# Nanobody mutations against the ribonuclease VapC

Target, bacterial ribonuclease VapC: MIVIDSSAVVAILEREDDSALYARVIQDADDLTMSAVNAHECAVVLRRRRGPEGERILWLFLTDNGVQILPFDEEQARRASEAFGKYGKGIDAKARLNLADCAAYALAKSLSAPLLFKGDDFIHTDIEVAAR

Starting nanobody, numbered sequentially: QVQLQESGGGLVQPGGSLRLSCAASGSGGIFYEMGWYRQAPGKQRELVAAIGLFGTTNYADSVKGRFTISRDNAKNTVYLQMNSLKPEDTAVYYCTAEALITGEDYWGQGTQVTVSS

The two are predicted to dock like this:
């Protein structure tokens, strides 16, 4: 089981330089999960970059890969708020997690599962990194 | 396993039109790039047209303005509308697709297009 941050999905769909690494992790994982907050973030990012077709492609991608979108309930909100207090943008100069990053963090911690992401945001947290 | 199935080839007179279709079947998921290559007897295989996941197209100079590539992402199908066909368009046309996740390239068996009087 892995949790997927929006940054990895965007990297795959946009064929960024490191996209093959994230795609391999998705191919090899038994279970794929994503916070509903991160799914929404992906949809907004792709719609802004690629118009309505970009948003449609996101939903196709999540469905075709069997990504389970998990609800962002009160427990998740409290965990994400705690994560923001430790690692949030404007609080921790290295991690600088935004609102959606904290949702990905909260889900990964609640499932005791590694997180798949692109970039440096999460490497300064205590999150377990999905092999890449 | 992904399988690509072409259809729509055949014999047509110069100036005529054909529409090629290629459907991907199997558990292939989303394809990043889909396209068409062609090979005439004694010639090397050449790109005809390609279309990316988000609709960006690329055409060989010899077919620009005459051929239109499109895709339906929900059906994993790519189309080639060929108008104003010329004898030099005579070739076997191969469908191609590159899997988004694995990066693997798939090829169809090809469909014959013959343009002659």
């Amino acid at each position: 089981m892995i949790v997927i941050d929006s940054s990895a999905v965007v990297a795959i769909l946009e064929r960024e330089d490191d996209s093959a690494l994230y795609a391999r992790v998705i191919q090899d994982a038994d279970d794929l999960t994503m916070s509903a907050v991160n799914a929404h973030e992906c949809a907004v990012v792709l719609r802004r970059r690629r118009g309505p077709e970009g948003e449609r492609i996101l939903w196709l991608f999540l469905t075709d890969n069997g990504v389970q979108i998990l609800p962002f309930d009160e427990e998740q909100a409290r965990r994400a708020s705690e994560a923001f207090g430790k690692y949030g943008k404007g609080i921790d100069a290295k991690a600088r997690l935004n609102l959606a990053d904290c949702a990905a963090y909260a889900l990964a911690k609640s499932l005791s599962a590694p997180l798949l992401f692109k970039g440096d945001d999460f490497i300064h947290t205590d999150i377990e990194v999905a092999a890449r | 396993q992904v399988q690509l199935q072409e259809s729509g080839g055949g014999l047509v007179q110069p100036g005529g039109s054909l529409r090629l279709s290629c459907a991907a079947s199997g558990s292939g998921g989303i394809f990043y790039e889909m396209g068409w290559y062609r090979q005439a007897p004694g010639k090397q295989r050449e790109l005809v047209a390609a279309i990316g996941l988000f609709g960006t197209t690329n055409y060989a100079d010899s077919v620009k303005g005459r051929f239109t590539i499109s895709r339906d992402n929900a059906k994993n199908t790519v189309y080639l509308q060929m108008n104003s066909l010329k004898p030099e368009d005579t070739a076997v046309y191969y469908c191609t697709a590159e899997a988004l996740i694995t990066g693997e390239d798939y090829w169809g068996q090809g469909t014959q297009v013959t343009v002659s009087s």

All structures and effects on binding here were computed, not measured.

## Around the target's Arg15 and Ile57

Mutating the binder's tyrosine 32 to threonine was expected to make binding much weaker than in the starting template. This CDR1 ring had rested against the target's Arg15, and no reliable pose emerged without it. Threonine was probably too short to cover the arginine.

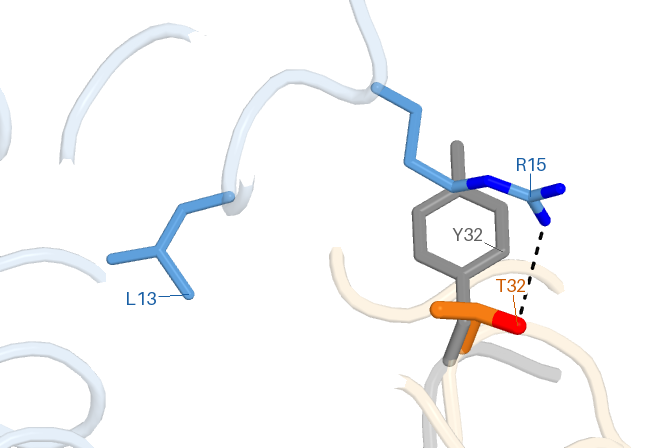
Tyrosine 32 (gray) to threonine (orange), with the target's Leu13 and Arg15 (blue). Only one of the repeated predictions is pictured each time, with dashes for its possible hydrogen bonds; the text counts only contacts that most of the models share.

The modeled complex suggested that alanine 99 to valine, in CDR3, left binding about unchanged. A backbone hydrogen bond to the target's Arg15 faded while the binder's Ile101 gained one to the target's Gln27, perhaps an even trade. The template kept alanine.

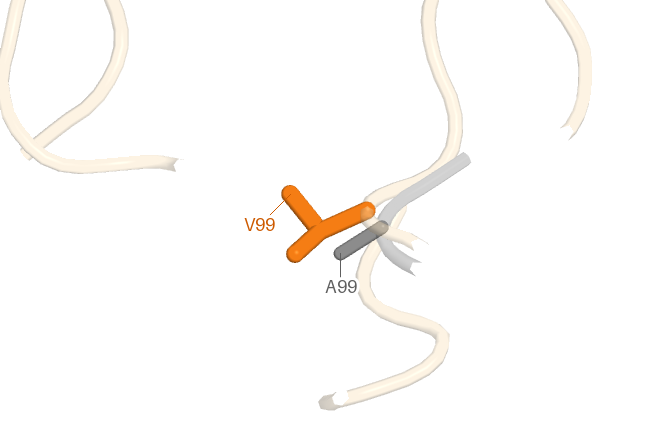
Alanine 99 to valine, with no target residue near enough to draw.

Phenylalanine 54 to histidine, in CDR2, rendered the binder far less potent in the prediction. Phenylalanine had lain against the target's Leu13, Arg50, Gly54 and Ile57, whereas the variant had no dependable placement. A smaller, polar ring apparently suited this largely greasy patch poorly.

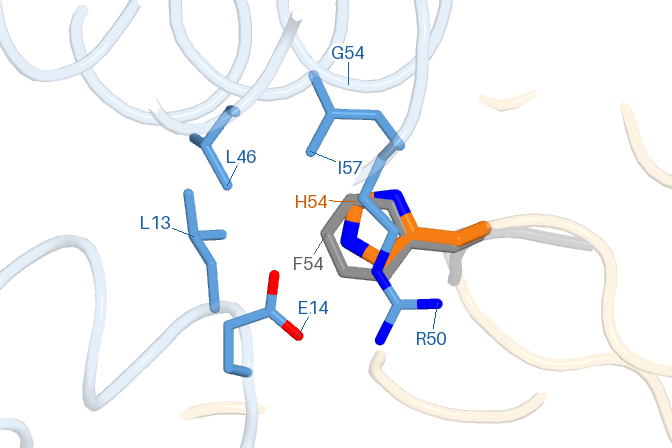
Phenylalanine 54 to histidine, overlaid on the template pose, with target Leu13, Arg50, Gly54 and Ile57.

A variant combining tyrosine 32 to histidine, glutamate 98 to isoleucine and isoleucine 101 to phenylalanine was set against the template, and its predicted binding was far inferior. It gave up both the tyrosine packing and Glu98's salt bridge at the target's Arg15, and enlarged a hydrophobic contact. With no trustworthy pose, the causes could not be separated.

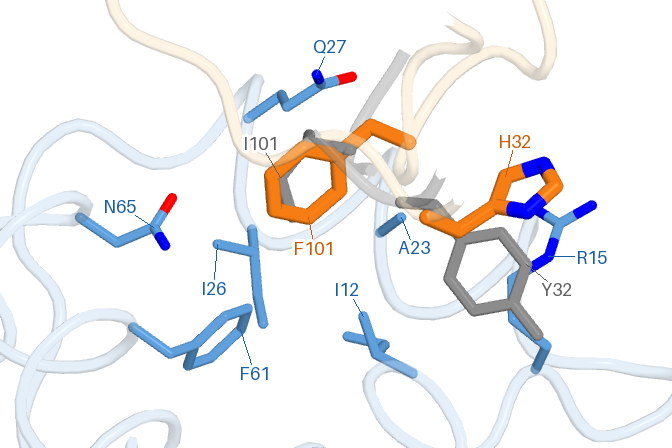
Isoleucine 101 to phenylalanine and tyrosine 32 to histidine, with target Arg15, Ala23, Gln27 and Phe61.

## The hydrophobic face from Leu13 to Phe61

Following isoleucine 101 to leucine, the binder was predicted to bind more strongly. Leucine kept the contacts with the target's Ala23, Gln27 and Phe61 and added a backbone hydrogen bond to Gln27. Moving the branch away from the backbone may have let the loop settle better. This became the template.

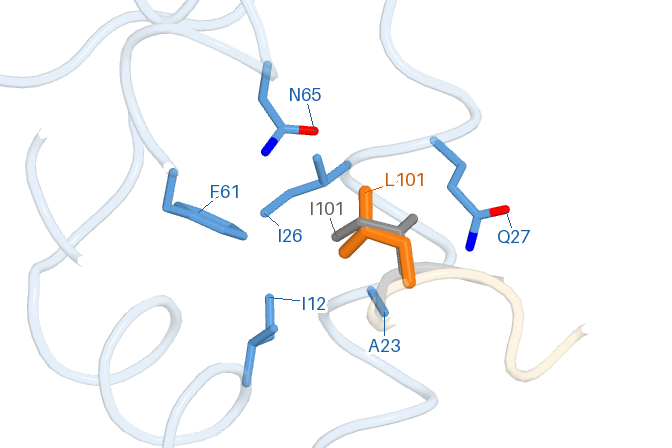
Isoleucine 101 to leucine, with target Ala23, Ile26, Gln27 and Phe61.

With glycine 28 to valine, glycine 29 to serine and phenylalanine 54 to tryptophan together, tighter binding was expected. Val28 made no lasting contact, but where glycine had only grazed the target's Asp64, Ser29 hydrogen-bonded to it and touched Leu60. Trp54 kept most of the old packing, reached the target's Leu46 and hydrogen-bonded to the Leu13 backbone, which phenylalanine's ring cannot do. The binder's Leu101 also reached the target's Ile26. Either serine or tryptophan could explain the gain, and all three mutations were carried forward.

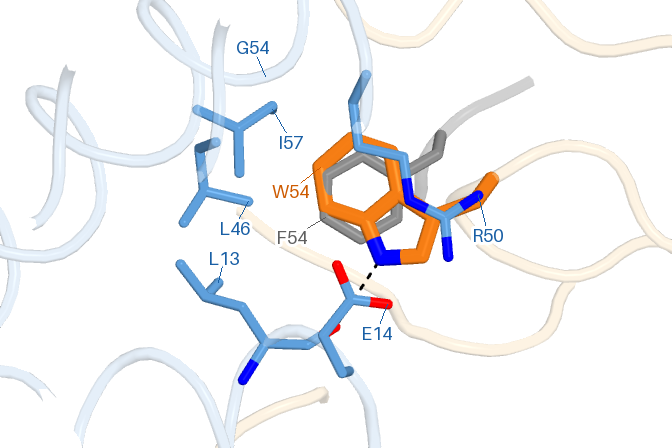
Phenylalanine 54 to tryptophan, with target Leu13, Leu46, Arg50, Gly54 and Ile57.

Modeling tyrosine 32 to tryptophan, glutamate 104 to threonine and aspartate 105 to glutamate suggested tighter binding. The broader ring covered the target's Glu14 as well as Arg15, although the binder's Ala99 lost its backbone bond to Arg15. Positions 104 and 105 stayed off the target, making tryptophan the likeliest contributor, though it was not tested alone. All three entered the template.

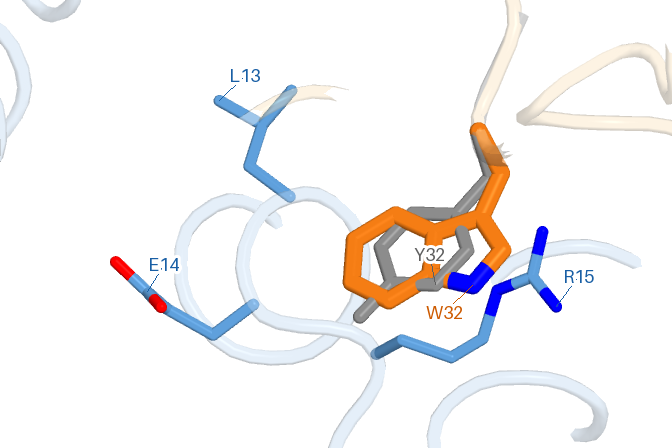
Tyrosine 32 to tryptophan, with target Leu13, Glu14 and Arg15.

Isoleucine 30 to tyrosine, leucine 100 to tryptophan and leucine 101 to histidine together rendered the binder much less potent in the model. Tyr30 traded the target's Leu60 for Leu13. Trp100 reached Ala23 and Asn65 but lost leucine's backbone bond to Arg15, and His101 retained only Gln27. Three rings around the target's Phe61 may have crowded a surface better fitted by aliphatic chains.

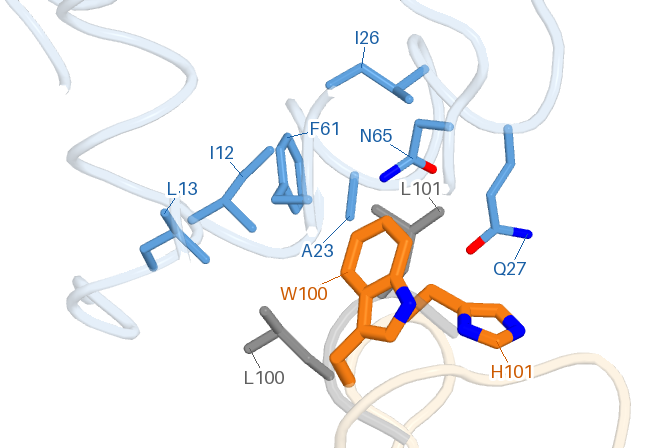
Leucine 100 to tryptophan and leucine 101 to histidine, with target Ile12, Ala23, Gln27 and Phe61.

The variant with serine 29 to glycine, tryptophan 32 to tyrosine and tryptophan 54 to leucine was compared with the template, and its computed binding was far poorer. The two reversions gave up hydrogen bonding to the target's Asp64 and the ring contact with Glu14. Leu54 touched the target's Glu14, Arg50 and Ile57 but lost Leu46, Gly54 and the Leu13 bond, hinting that hydrophobicity alone was insufficient there.

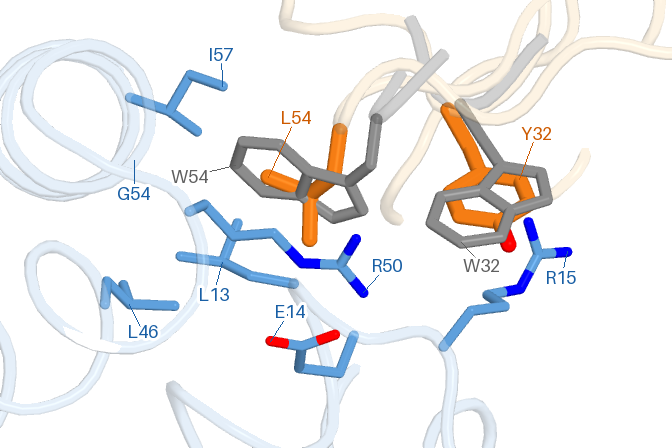
Tryptophan 54 to leucine and tryptophan 32 to tyrosine, with target Glu14, Arg15, Arg50 and Ile57.

## CDR2 and the neighboring loops

After serine 29 to glutamate, leucine 53 to lysine and tryptophan 54 to arginine, predicted binding was weaker. The nanobody adopted a different pose, with Lys53 and Arg54 leaving the target's Ile57 patch for backbone hydrogen bonds with Asp64, and Glu29 losing contact. The charged pair probably fitted the hydrophobic site badly.

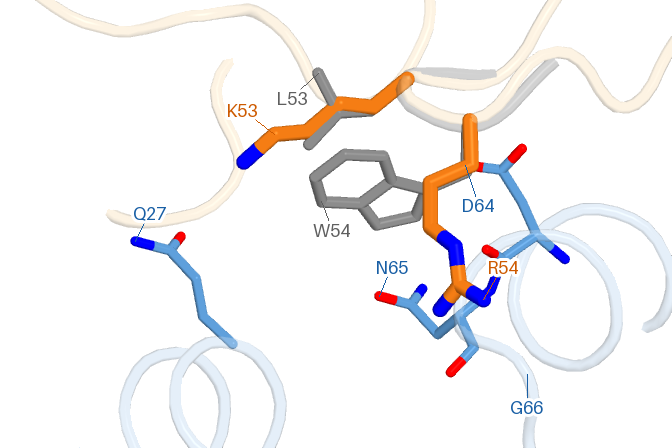
Tryptophan 54 to arginine and leucine 53 to lysine, with the template overlaid on the variant's pose, near target Asp64 and Asn65.

Combining isoleucine 30 to valine, tryptophan 54 to leucine and leucine 100 to tryptophan was expected to weaken binding greatly. No credible pose formed. The template residues had covered the target's Leu60, Ile57 and Ile12 respectively, so several anchors were disturbed at once.

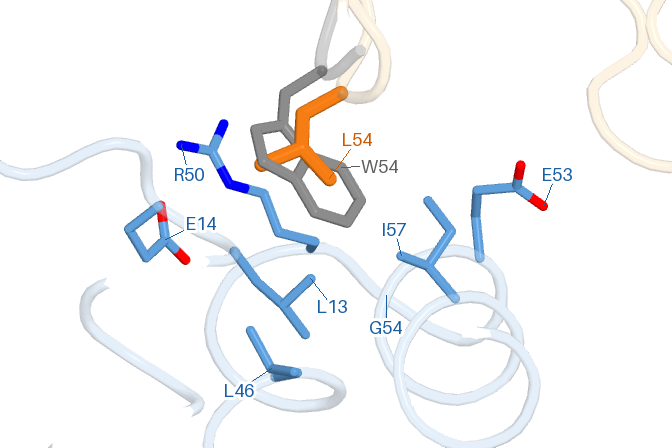
Tryptophan 54 to leucine, with target Leu13, Leu46, Arg50 and Ile57.

The model suggested that serine 29 to histidine, leucine 53 to asparagine and tryptophan 54 to arginine loosened binding greatly. The pose shifted again: His29 lost the target, Asn53 and Arg54 bonded to its Asp64, and Arg54 also to Asn65. These polar contacts seemingly could not replace the packing around Ile57.

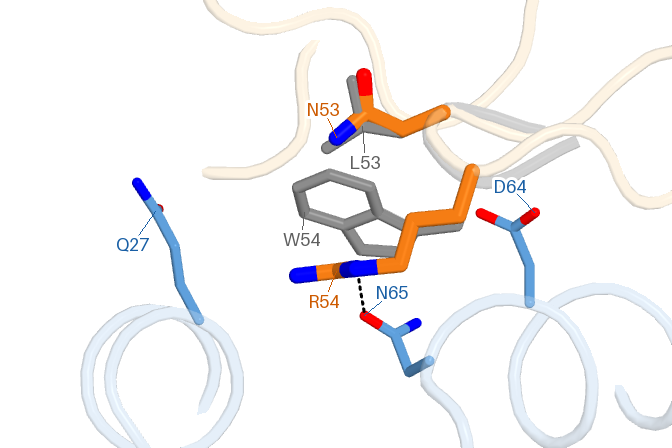
Tryptophan 54 to arginine and leucine 53 to asparagine, with the template overlaid on the variant's pose, near target Asp64 and Asn65.

## The interface rim and CDR3

Alanine 99 to arginine rendered the binder less potent in the prediction. Like alanine, arginine only brushed the target's Arg15, but the binder's Leu100 lost its backbone bond there, and Ser29 lost its Leu60 packing and a bond to Asp64. Since valine was tolerated, a long, charged side chain may have shifted the loops.

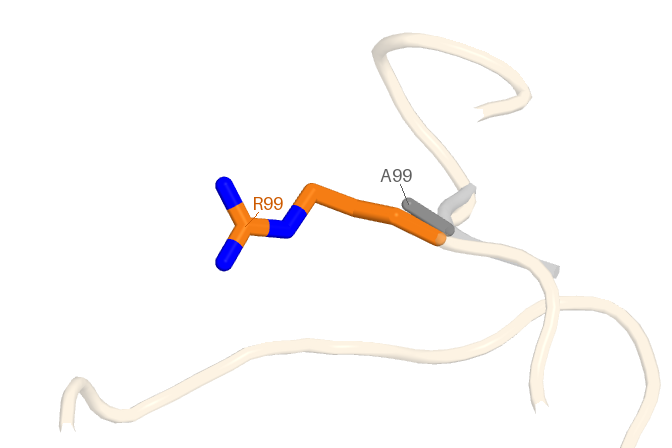
Alanine 99 to arginine, with no target residue near enough to draw.

The threonine 56 to serine variant was set against the template, and its predicted binding was essentially indistinguishable. Neither residue engaged the target from this CDR2 position, and threonine stayed.

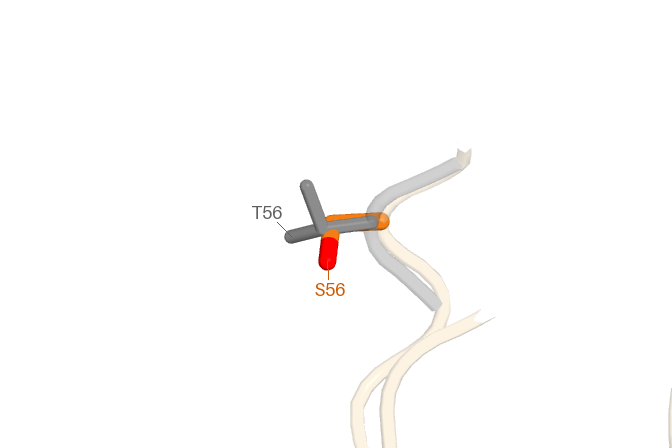
Threonine 56 to serine, with no target residue near enough to draw.

Following alanine 99 to aspartate, leucine 100 to tyrosine and threonine 102 to asparagine, modeled binding was much weaker. Asp99 drew away from the target, while Asn102, like threonine, just grazed its Gln27. Tyr100 gained the target's Leu13 and a hydrogen bond to Asn65 but lost the Arg15 bond. The binder's Leu53 and Leu101 also left Ile57 and Ile26, suggesting that the whole fit had been disturbed.

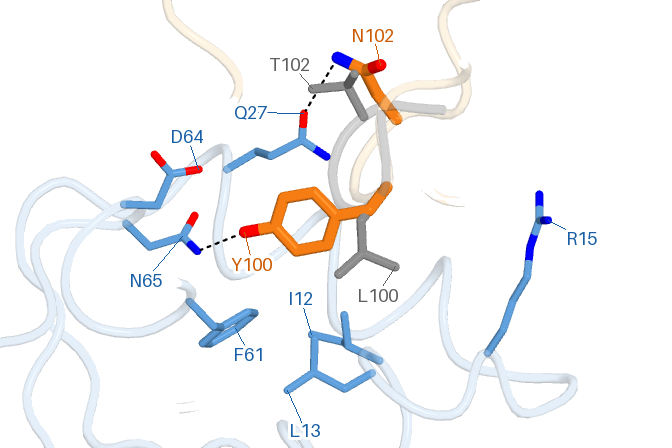
Leucine 100 to tyrosine and threonine 102 to asparagine, with target Ile12, Gln27, Phe61 and Asn65.

Glycine 52 to lysine, in CDR2, was expected to tighten binding. Neither residue held a target contact, yet the binder's Leu100 now packed against the target's Leu13, and Thr102 against Gln27. The effect was presumably indirect, and the contacts did not reveal how it arose. Lysine was kept.

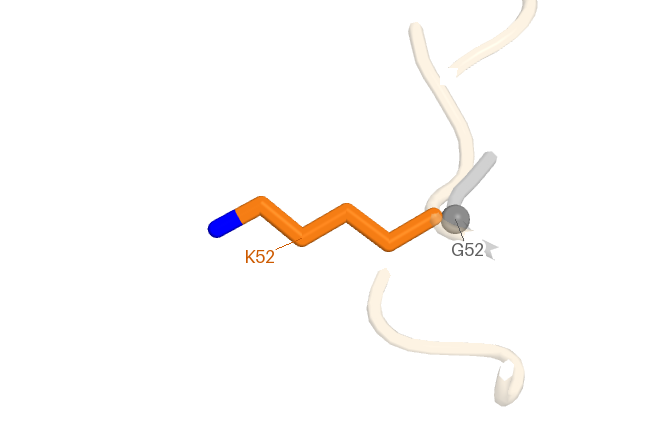
Glycine 52 to lysine, with no target residue near enough to draw.

## What VapC wants from a binder

That last variant was the best overall, with a confidently modeled interface and far stronger predicted binding than the start.

Final nanobody: QVQLQESGGGLVQPGGSLRLSCAASGSVSIFWEMGWYRQAPGKQRELVAAIKLWGTTNYADSVKGRFTISRDNAKNTVYLQMNSLKPEDTAVYYCTAEALLTGTEYWGQGTQVTVSS

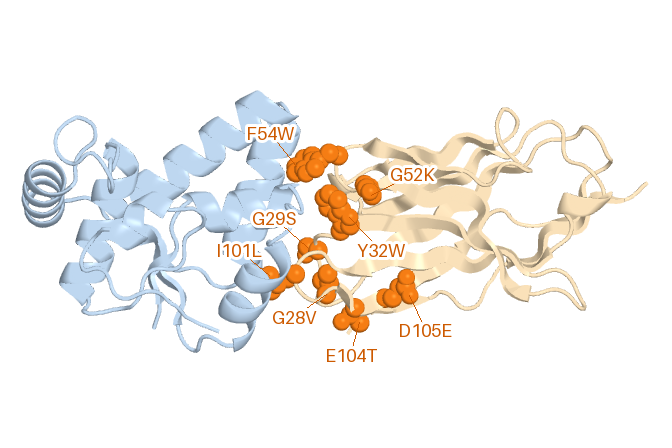
The final complex, with the target pale blue, the binder pale orange and mutated side chains as orange spheres.

The predictions favored large aromatics at two binder positions: Trp54, packing around the target's Leu46 and Ile57 while bonding to the Leu13 backbone, and Trp32, covering Glu14 and Arg15. They favored aliphatic Ile30, Leu100 and Leu101 around the target's Phe61. Polar support came from Ser29 to the target's Asp64, Glu98 to Arg15 and framework Asn73 to Glu53. Lys52 was favored without touching the target.

The predictions argued against smaller or more polar residues at 32 and 54, and against charge at 99. Rings at 30, 100 and 101 and polar residues at 53 also fared poorly, though only in combined variants, so those warnings are less certain.